Mutations in a minibinder against a TetR family transcriptional regulator

The target is a TetR family transcriptional regulator from the Terrabacteria group, possibly a single domain of it, with the sequence: MSNLTLNQVVRESITEALLRLMRNKEFGKIKIKEITDLAGVGRVSFYRNFGSKKEVVIQQLNEITKKWCCIHHDQLHGFKDYLPLLEELKPILVVLKMSNSTNLLYDYLYKSLLPKMDNPRKGYVLEMYAGMFFGIMNHWMRNGFKENQEELRDYLNCFDKYPLEKEIL

The starting design is a minibinder of 85 residues: SSPAEMAMRLAAKYGGASPEMAEAFYYLYKHVDKLQRMLDSGEASQMDIDLTYEKIEDLLEFIKENIPESADDMDELLELVRATQ

Co-folded model of the target and the binder:
């Protein structure tokens, strides 16, 4: 109990420090020394707890997503039932945009979350949903998070009725 | 010799300075070895490769901070790591 609790505090301190640095600095330019200094932990504590700066962010995305999905499990029947998760993710998405590291969202969805879904016969469908969520979140970030959840839902409702030829060609 | 073999030799030479230095050399070896596997496989993204180089550089700097007489050896290992791309 106490070792797990202490490790969790250290991991949370490192995560908070990295996310604070990302508000003011490009992700690639943040040094591990800066993270551990701000977190108030020894240098080797970073390596003991994380494989990389990228892993810190990926684990935070996963923690938010899994906690939210666990709470709402019985209410998740279709794609649009996941849209409120975007509000839970918004604080970290803001930080990803500020640090020029929105590619970490792609890495989370396609290289961390998707491979843990066990059904090769559903591979195309799962990849399609990951692509849809990435596209929605990425556009929302580029758009400055202007749309609220009701507006996003309304835009997505029009997609089913949206002939590609009429709008793109 | 390979960068991983050199990292092991340097761990033997300097790692006994403290338990913290032994741990730092352990992670150094792991990341040097991981970098080699990433380069050999060709499947790792450039970002993941760059992050692995960063970890190696940080650990080498940390060792030099704690064992200043190791600086030439740490610089030599870094040059070997970069030369084996």
């Amino acid at each position: 109990m106490s070792n797990l609790t202490l490790n969790q505090v250290v991991r949370e301190s490192i995560t908070e420090a990295l996310l604070r640095l990302m508000r003011n600095k490009e992700f690639g330019k943040i040094k591990i020394k800066e993270i551990t200094d701000l977190a108030g932990v020894g240098r080797v504590s970073f390596y003991r707890n994380f494989g990389s700066k990228k892993e810190v962010v990926i684990q935070q995305l996963n923690e938010i997503t899994k906690k939210w999905c666990c709470i709402h499990h019985d209410q998740l029947h279709g794609f649009k039932d996941y849209l409120p998760l975007l509000e839970e993710l918004k604080p970290i998405l803001v930080v990803l945009k500020m640090s020029n590291s929105t590619n970490l969202l792609y890495d989370y969805l396609y290289k961390s979350l998707l491979p843990k879904m066990d059904n090769p016969r559903k591979g195309y469908v799962l990849e399609m949903y990951a692509g849809m969520f990435f596209g929605i979140m990425n556009h929302w970030m580029r758009n400055g998070f202007k749309e609220n959840q009701e507006e996003l839902r309304d835009y997505l409702n029009c997609f089913d009725k949206y002939p590609l030829e009429k709008e793109i060609l | 010799s390979s960068p991983a073999e050199m990292a092991m030799r340097l761990a033997a030479k300097y790692g006994g300075a403290s338990p913290e230095m032994a741990e730092a050399f352990y992670y150094l070896y792991k990341h040097v070895d991981k970098l080699q596997r990433m380069l050999d496989s060709g499947e790792a993204s450039q970002m993941d490769i760059d992050l692995t180089y960063e970890k190696i550089e940080d650990l080498l700097e940390f060792i030099k901070e704690n064992i200043p007489e190791s600086a030439d050896d740490m610089d030599e290992l870094l040059e070997l790591v970069r030369a084996t791309q």

The site centers on the target's Y47 and V44, which are bordered by the positively charged R43, R48, K53 and K54. The binder meets it with its second and third helices. In the starting design, binder E23 forms a salt bridge with target R48, binder D48 with target K54, binder E54 with target K53, and binder D58 and E65 with target R43. Binder Y27, K55, D58 and L59 surround target Y47, while binder M47 rests against target F27 and L104.

All structures here are computed, and the binding effects estimated from them have not been tested experimentally. Each variant introduces mutations into the incumbent, the best binder design up to that point.

E23Y is predicted to be very harmful. In the incumbent, this second-helix glutamate lies against target V44 and pairs with target R48. Tyrosine is bulkier and has no charge to offer the arginine, and either difference could be why the variant cannot be placed reliably on the target.

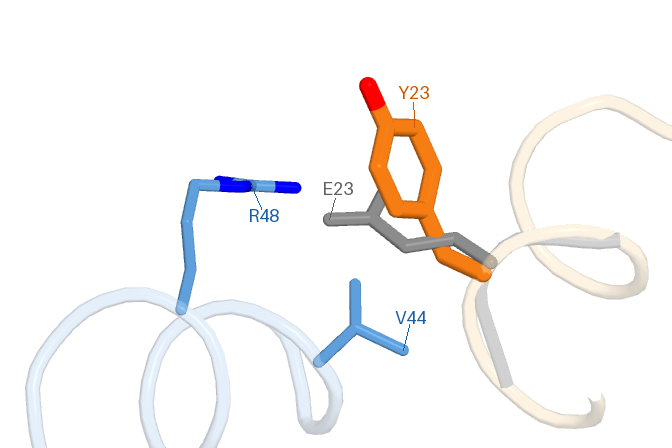
E23Y is overlaid on the incumbent's pose near target V44 and R48, with the old side chain in gray, the new one in orange and target residues in blue. The close-ups each come from a single predicted structure, whose polar contacts are dashed; a bond that most other predictions lack is treated as absent in the text.

With Y27H/L59M/F62H, the modelled interaction gets much weaker. Binder Y27 and L59 originally touch target Y47, and binder F62 lies along target R43. The histidines are smaller and more polar than the rings they replace, and methionine is more flexible than leucine, so the nonpolar cover over these target residues may loosen. No dependable complex emerges, and the three effects cannot be separated.

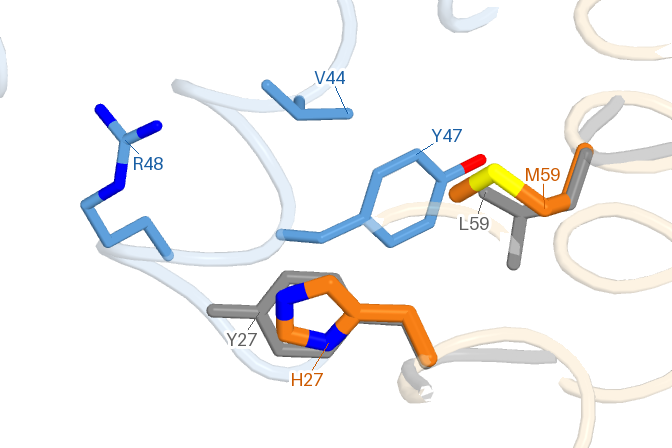
Y27H and L59M are superimposed on the incumbent's pose, with target V44, Y47 and R48.

Predicted affinity decreases sharply with E65M. The glutamate, on the third helix, forms a salt bridge with target R43 that neutral methionine cannot keep. The variant's position on the target is uncertain, so the lost charge pair is a likely explanation only.

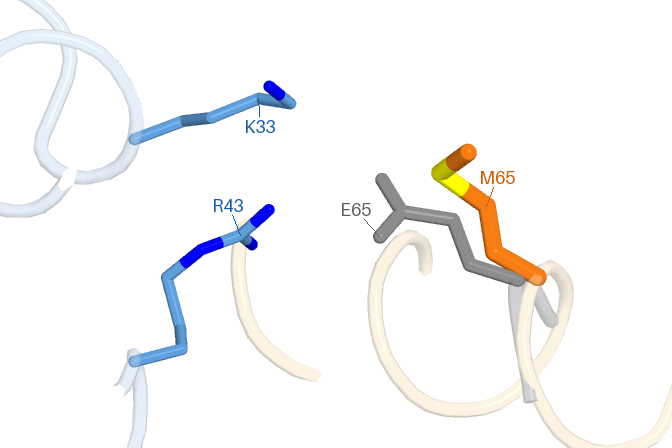
E65M is shown in the incumbent's pose beside target K33 and R43.

E23Q/H31M/L51I comes out far behind in the prediction. Glutamine preserves the size of binder E23 but removes the charge facing target R48. Binder H31 only grazes target Y47 in the incumbent, and binder L51 leans on target K54. With no trustworthy model of the new contacts, any of the three mutations could be responsible.

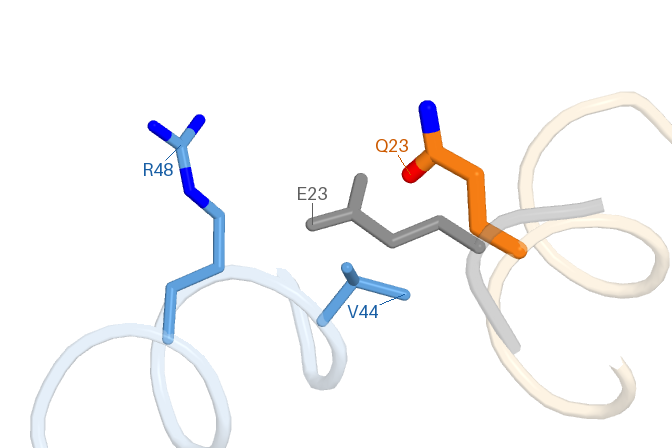
E23Q is shown with target V44 and R48.

D48N/L51V/D58S is expected to be a much weaker binder. It removes the acids paired with target K54 and R43 and shortens the leucine beside target K54. Binder D58 also touches target I32 and hydrogen bonds to target Y47, both of which a short serine may struggle to reach. The binding mode is unresolved, and no single loss can be blamed.

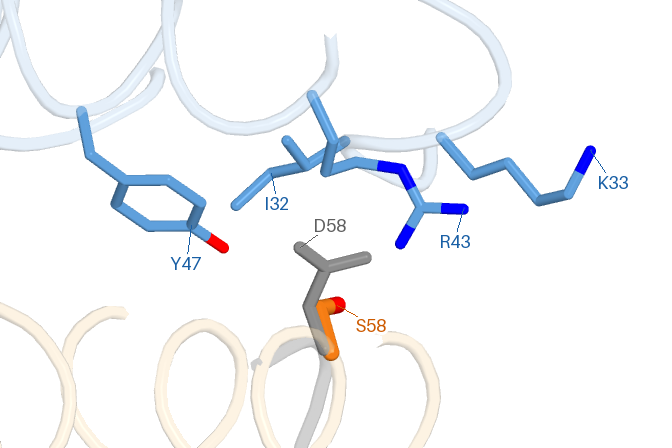
D58S is overlaid on the incumbent's pose among target I32, K33, R43 and Y47.

F62W greatly weakens the modelled interaction. The original phenylalanine, on the third helix, sits against target R43. Tryptophan is also aromatic, but its larger ring system may not fit there, although the variant gives no reliable structure in which to check this.

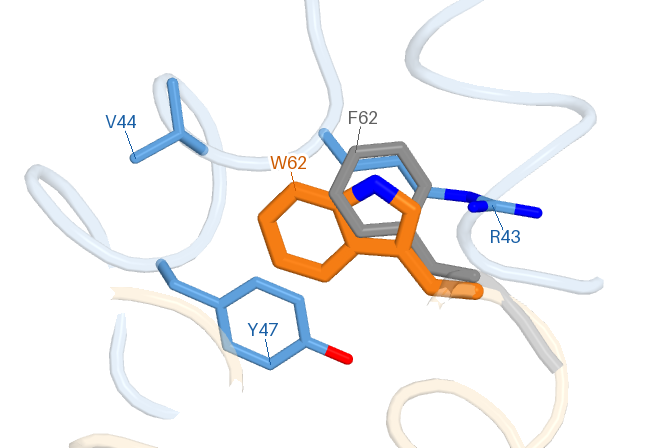
F62W appears with target R43, V44 and Y47.

For E65W, predicted affinity falls steeply. The salt bridge to target R43 is again given up, and no clear binding arrangement is found. Since a flexible methionine and a broad aromatic ring both fare badly, the negative charge is probably what matters at this position.

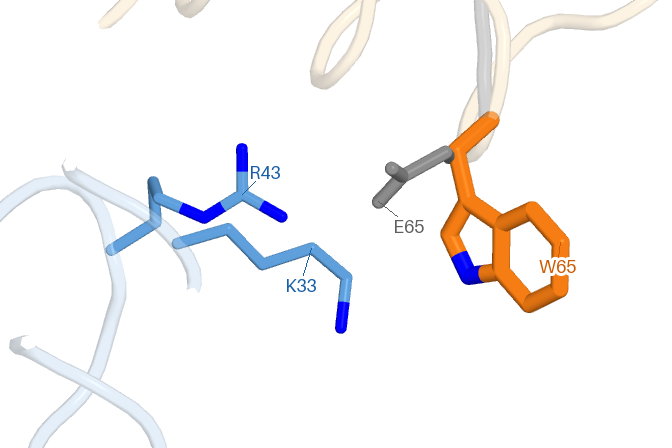
E65W is superimposed on the incumbent's pose near target K33 and R43.

L51S/D58E/L59F is predicted to be strongly harmful. Glutamate retains the charge of binder D58, but its extra length could disturb the bonds to target R43 and Y47. Phenylalanine adds bulk beside that same tyrosine, and serine removes nonpolar surface next to target K54. The placement is too uncertain to distinguish these possibilities.

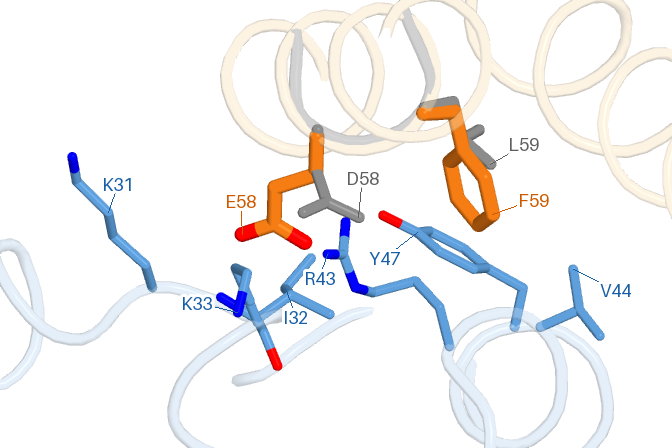
D58E and L59F are drawn in the incumbent's pose with target residues including I32, R43, V44 and Y47.

E23D falls far behind the incumbent in the prediction. Aspartate keeps the charge but is one carbon shorter, and the variant has no well-defined position on the target. Together with the tyrosine result, this suggests that the contacts with target V44 and R48 depend on glutamate's reach as well as its charge.

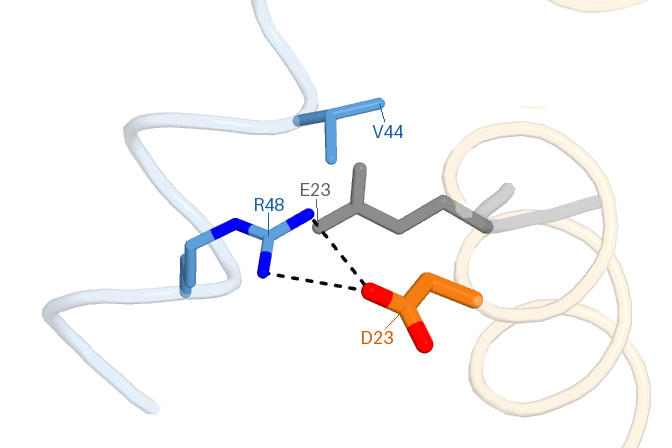
E23D is shown next to target V44 and R48.

The modelled interaction becomes far weaker with E20K/D48G/E65L. Binder E20 originally touches target V44, while binder D48 and E65 pair with target K54 and R43. Removing three acids and adding a lysine plausibly spoils the charge match with this basic site, and glycine may also destabilize the third helix. The new contacts cannot be assigned.

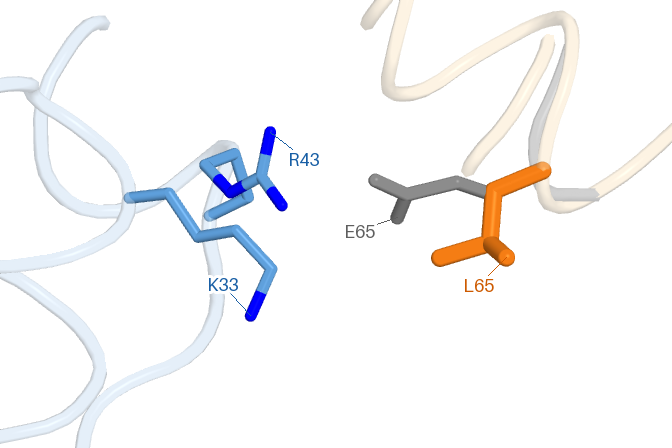
E65L is overlaid on the incumbent's pose beside target K33 and R43.

M8A is predicted to be helpful, and this variant replaces the starting design as the incumbent. The position is on the first helix, where neither methionine nor alanine makes a lasting contact with the target. Elsewhere, binder F62 gains a contact with target V44. A smaller side chain may let the helices settle differently, but the contacts do not directly explain the gain.

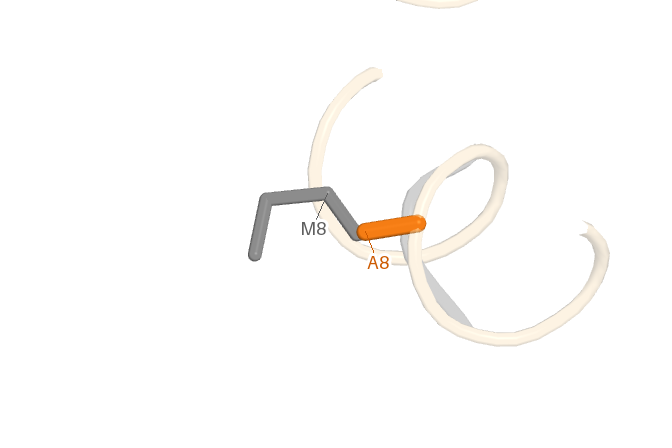
M8A is shown with no target residue close enough to draw.

Adding F62L to the M8A incumbent sharply decreases predicted affinity. The phenylalanine now touches both target R43 and V44, and the smaller leucine may cover them less well in this setting. The variant yields no convincing complex to confirm that.

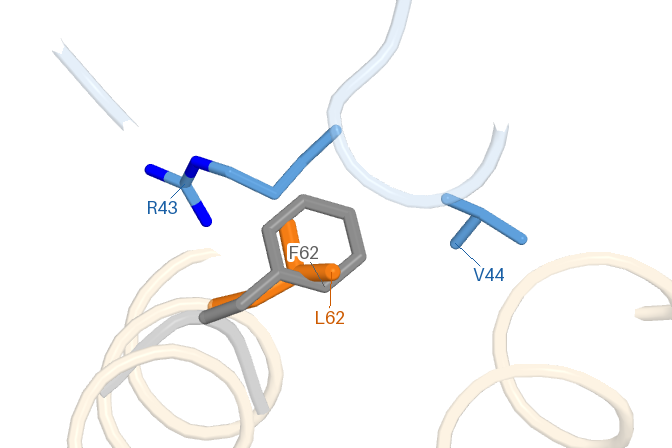
F62L is shown with target R43 and V44.

L59A, made in the same incumbent, is expected to give a much weaker binder. The leucine rests against target Y47, and trimming it to a methyl group may leave that ring poorly supported among its present neighbors. Where the variant would sit is unclear.

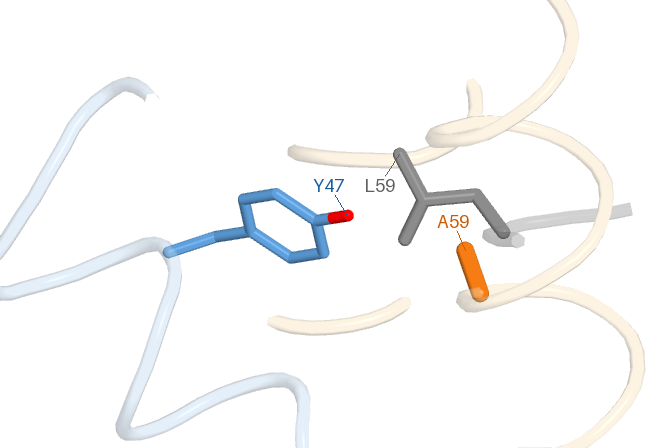
L59A appears beside target Y47.

F25A/K55F/F62L comes out ahead in the prediction and becomes the incumbent, with M8A retained. Binder K55 had touched target Y47 and G51 and hydrogen bonded to the backbone of that glycine. Phenylalanine gives up the bond but keeps both contacts and adds target I32, F46 and S52, a largely nonpolar patch suited to an aromatic ring. Binder L62 touches target R43 but not V44, binder D58 gains packing against target Y47, and binder position 25 has no persistent target contact before or after. Because F62L alone is predicted to be very harmful, one or both of its partners must compensate. The new contacts point to K55F, although no variant isolates it.

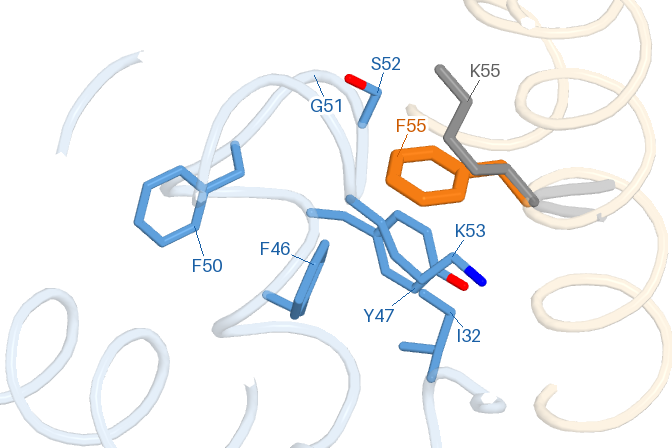
K55F is shown among target I32, F46, Y47, F50, G51, S52 and K53.

M6L is predicted to be harmless, leaving the design about level with the incumbent, and is not carried forward. Neither side chain at this first-helix position engages the target consistently, which fits a neutral exchange of similar nonpolar residues.

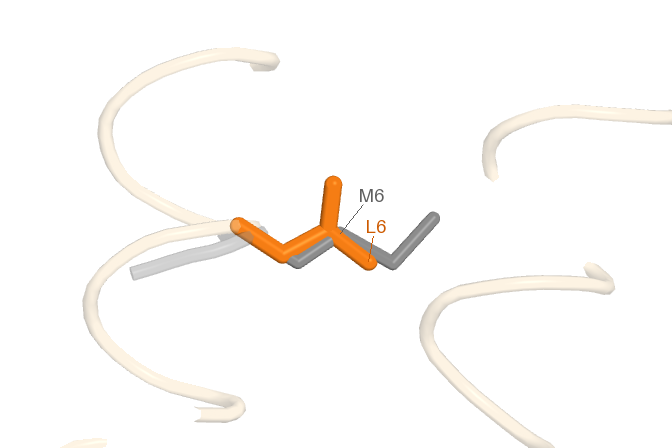
M6L is shown without target residues, as none lies near enough.

When L59A is made in the M8A/F25A/K55F/F62L incumbent, predicted affinity increases greatly, and the mutation is kept. Alanine still touches target Y47, and the binder backbone at positions 58 and 59 now hydrogen bonds to that tyrosine. Binder L62 also reaches target Y47, and binder H31 forms a hydrogen bond to the backbone of target G51, while binder F55 loses its contact with target S52. The small side chain appears to let the tyrosine approach the third helix more closely. The same mutation was predicted to be very harmful before F25A/K55F/F62L, so its value depends on that background, perhaps because binder F55 and L62 can support the ring once leucine is gone from position 59.

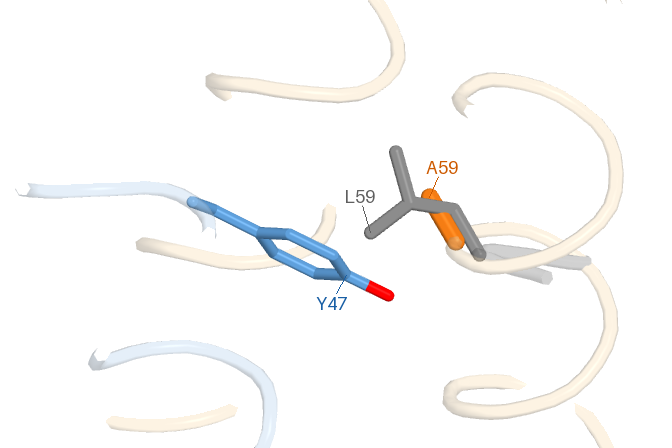
L59A is shown with target Y47.

The best design overall is M8A/F25A/K55F/L59A/F62L, which comes out far ahead of the start in the prediction and has a confidently modelled interface: SSPAEMAARLAAKYGGASPEMAEAAYYLYKHVDKLQRMLDSGEASQMDIDLTYEFIEDALELIKENIPESADDMDELLELVRATQ

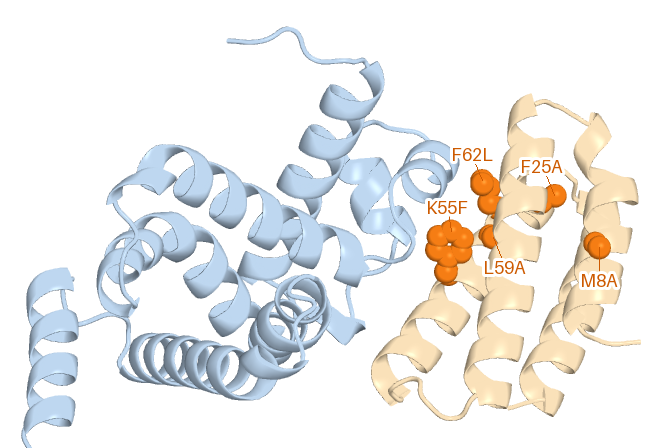
The whole final complex is shown with the target in pale blue, the binder in pale orange and the side chains that differ from the start as orange spheres.

The predictions favor a binder that fits closely around target Y47 and answers the surrounding positive charges with acids. At the center, they favor phenylalanine at binder position 55 against target I32, F46 and Y47, combined with a small alanine at 59 and leucine at 62. Binder Y27 lies against target Y47 and R48, and binder H31 bonds to the backbone of target G51. Binder D58 links this center to target R43, and the glutamates at binder positions 23 and 65, facing target R48 and R43, tolerate none of the replacements tried. Binder D48 and E54 pair with target K54 and K53, and binder E20, M47 and L51 add packing, although none of these is tested alone.

The predictions disfavor neutralizing the interface acids, shortening binder E23 and enlarging binder position 62 to tryptophan. They also disfavor introducing A59 or L62 into the binder in isolation: L62 is favored only alongside F25A/K55F, and A59 only once all three of those mutations are present.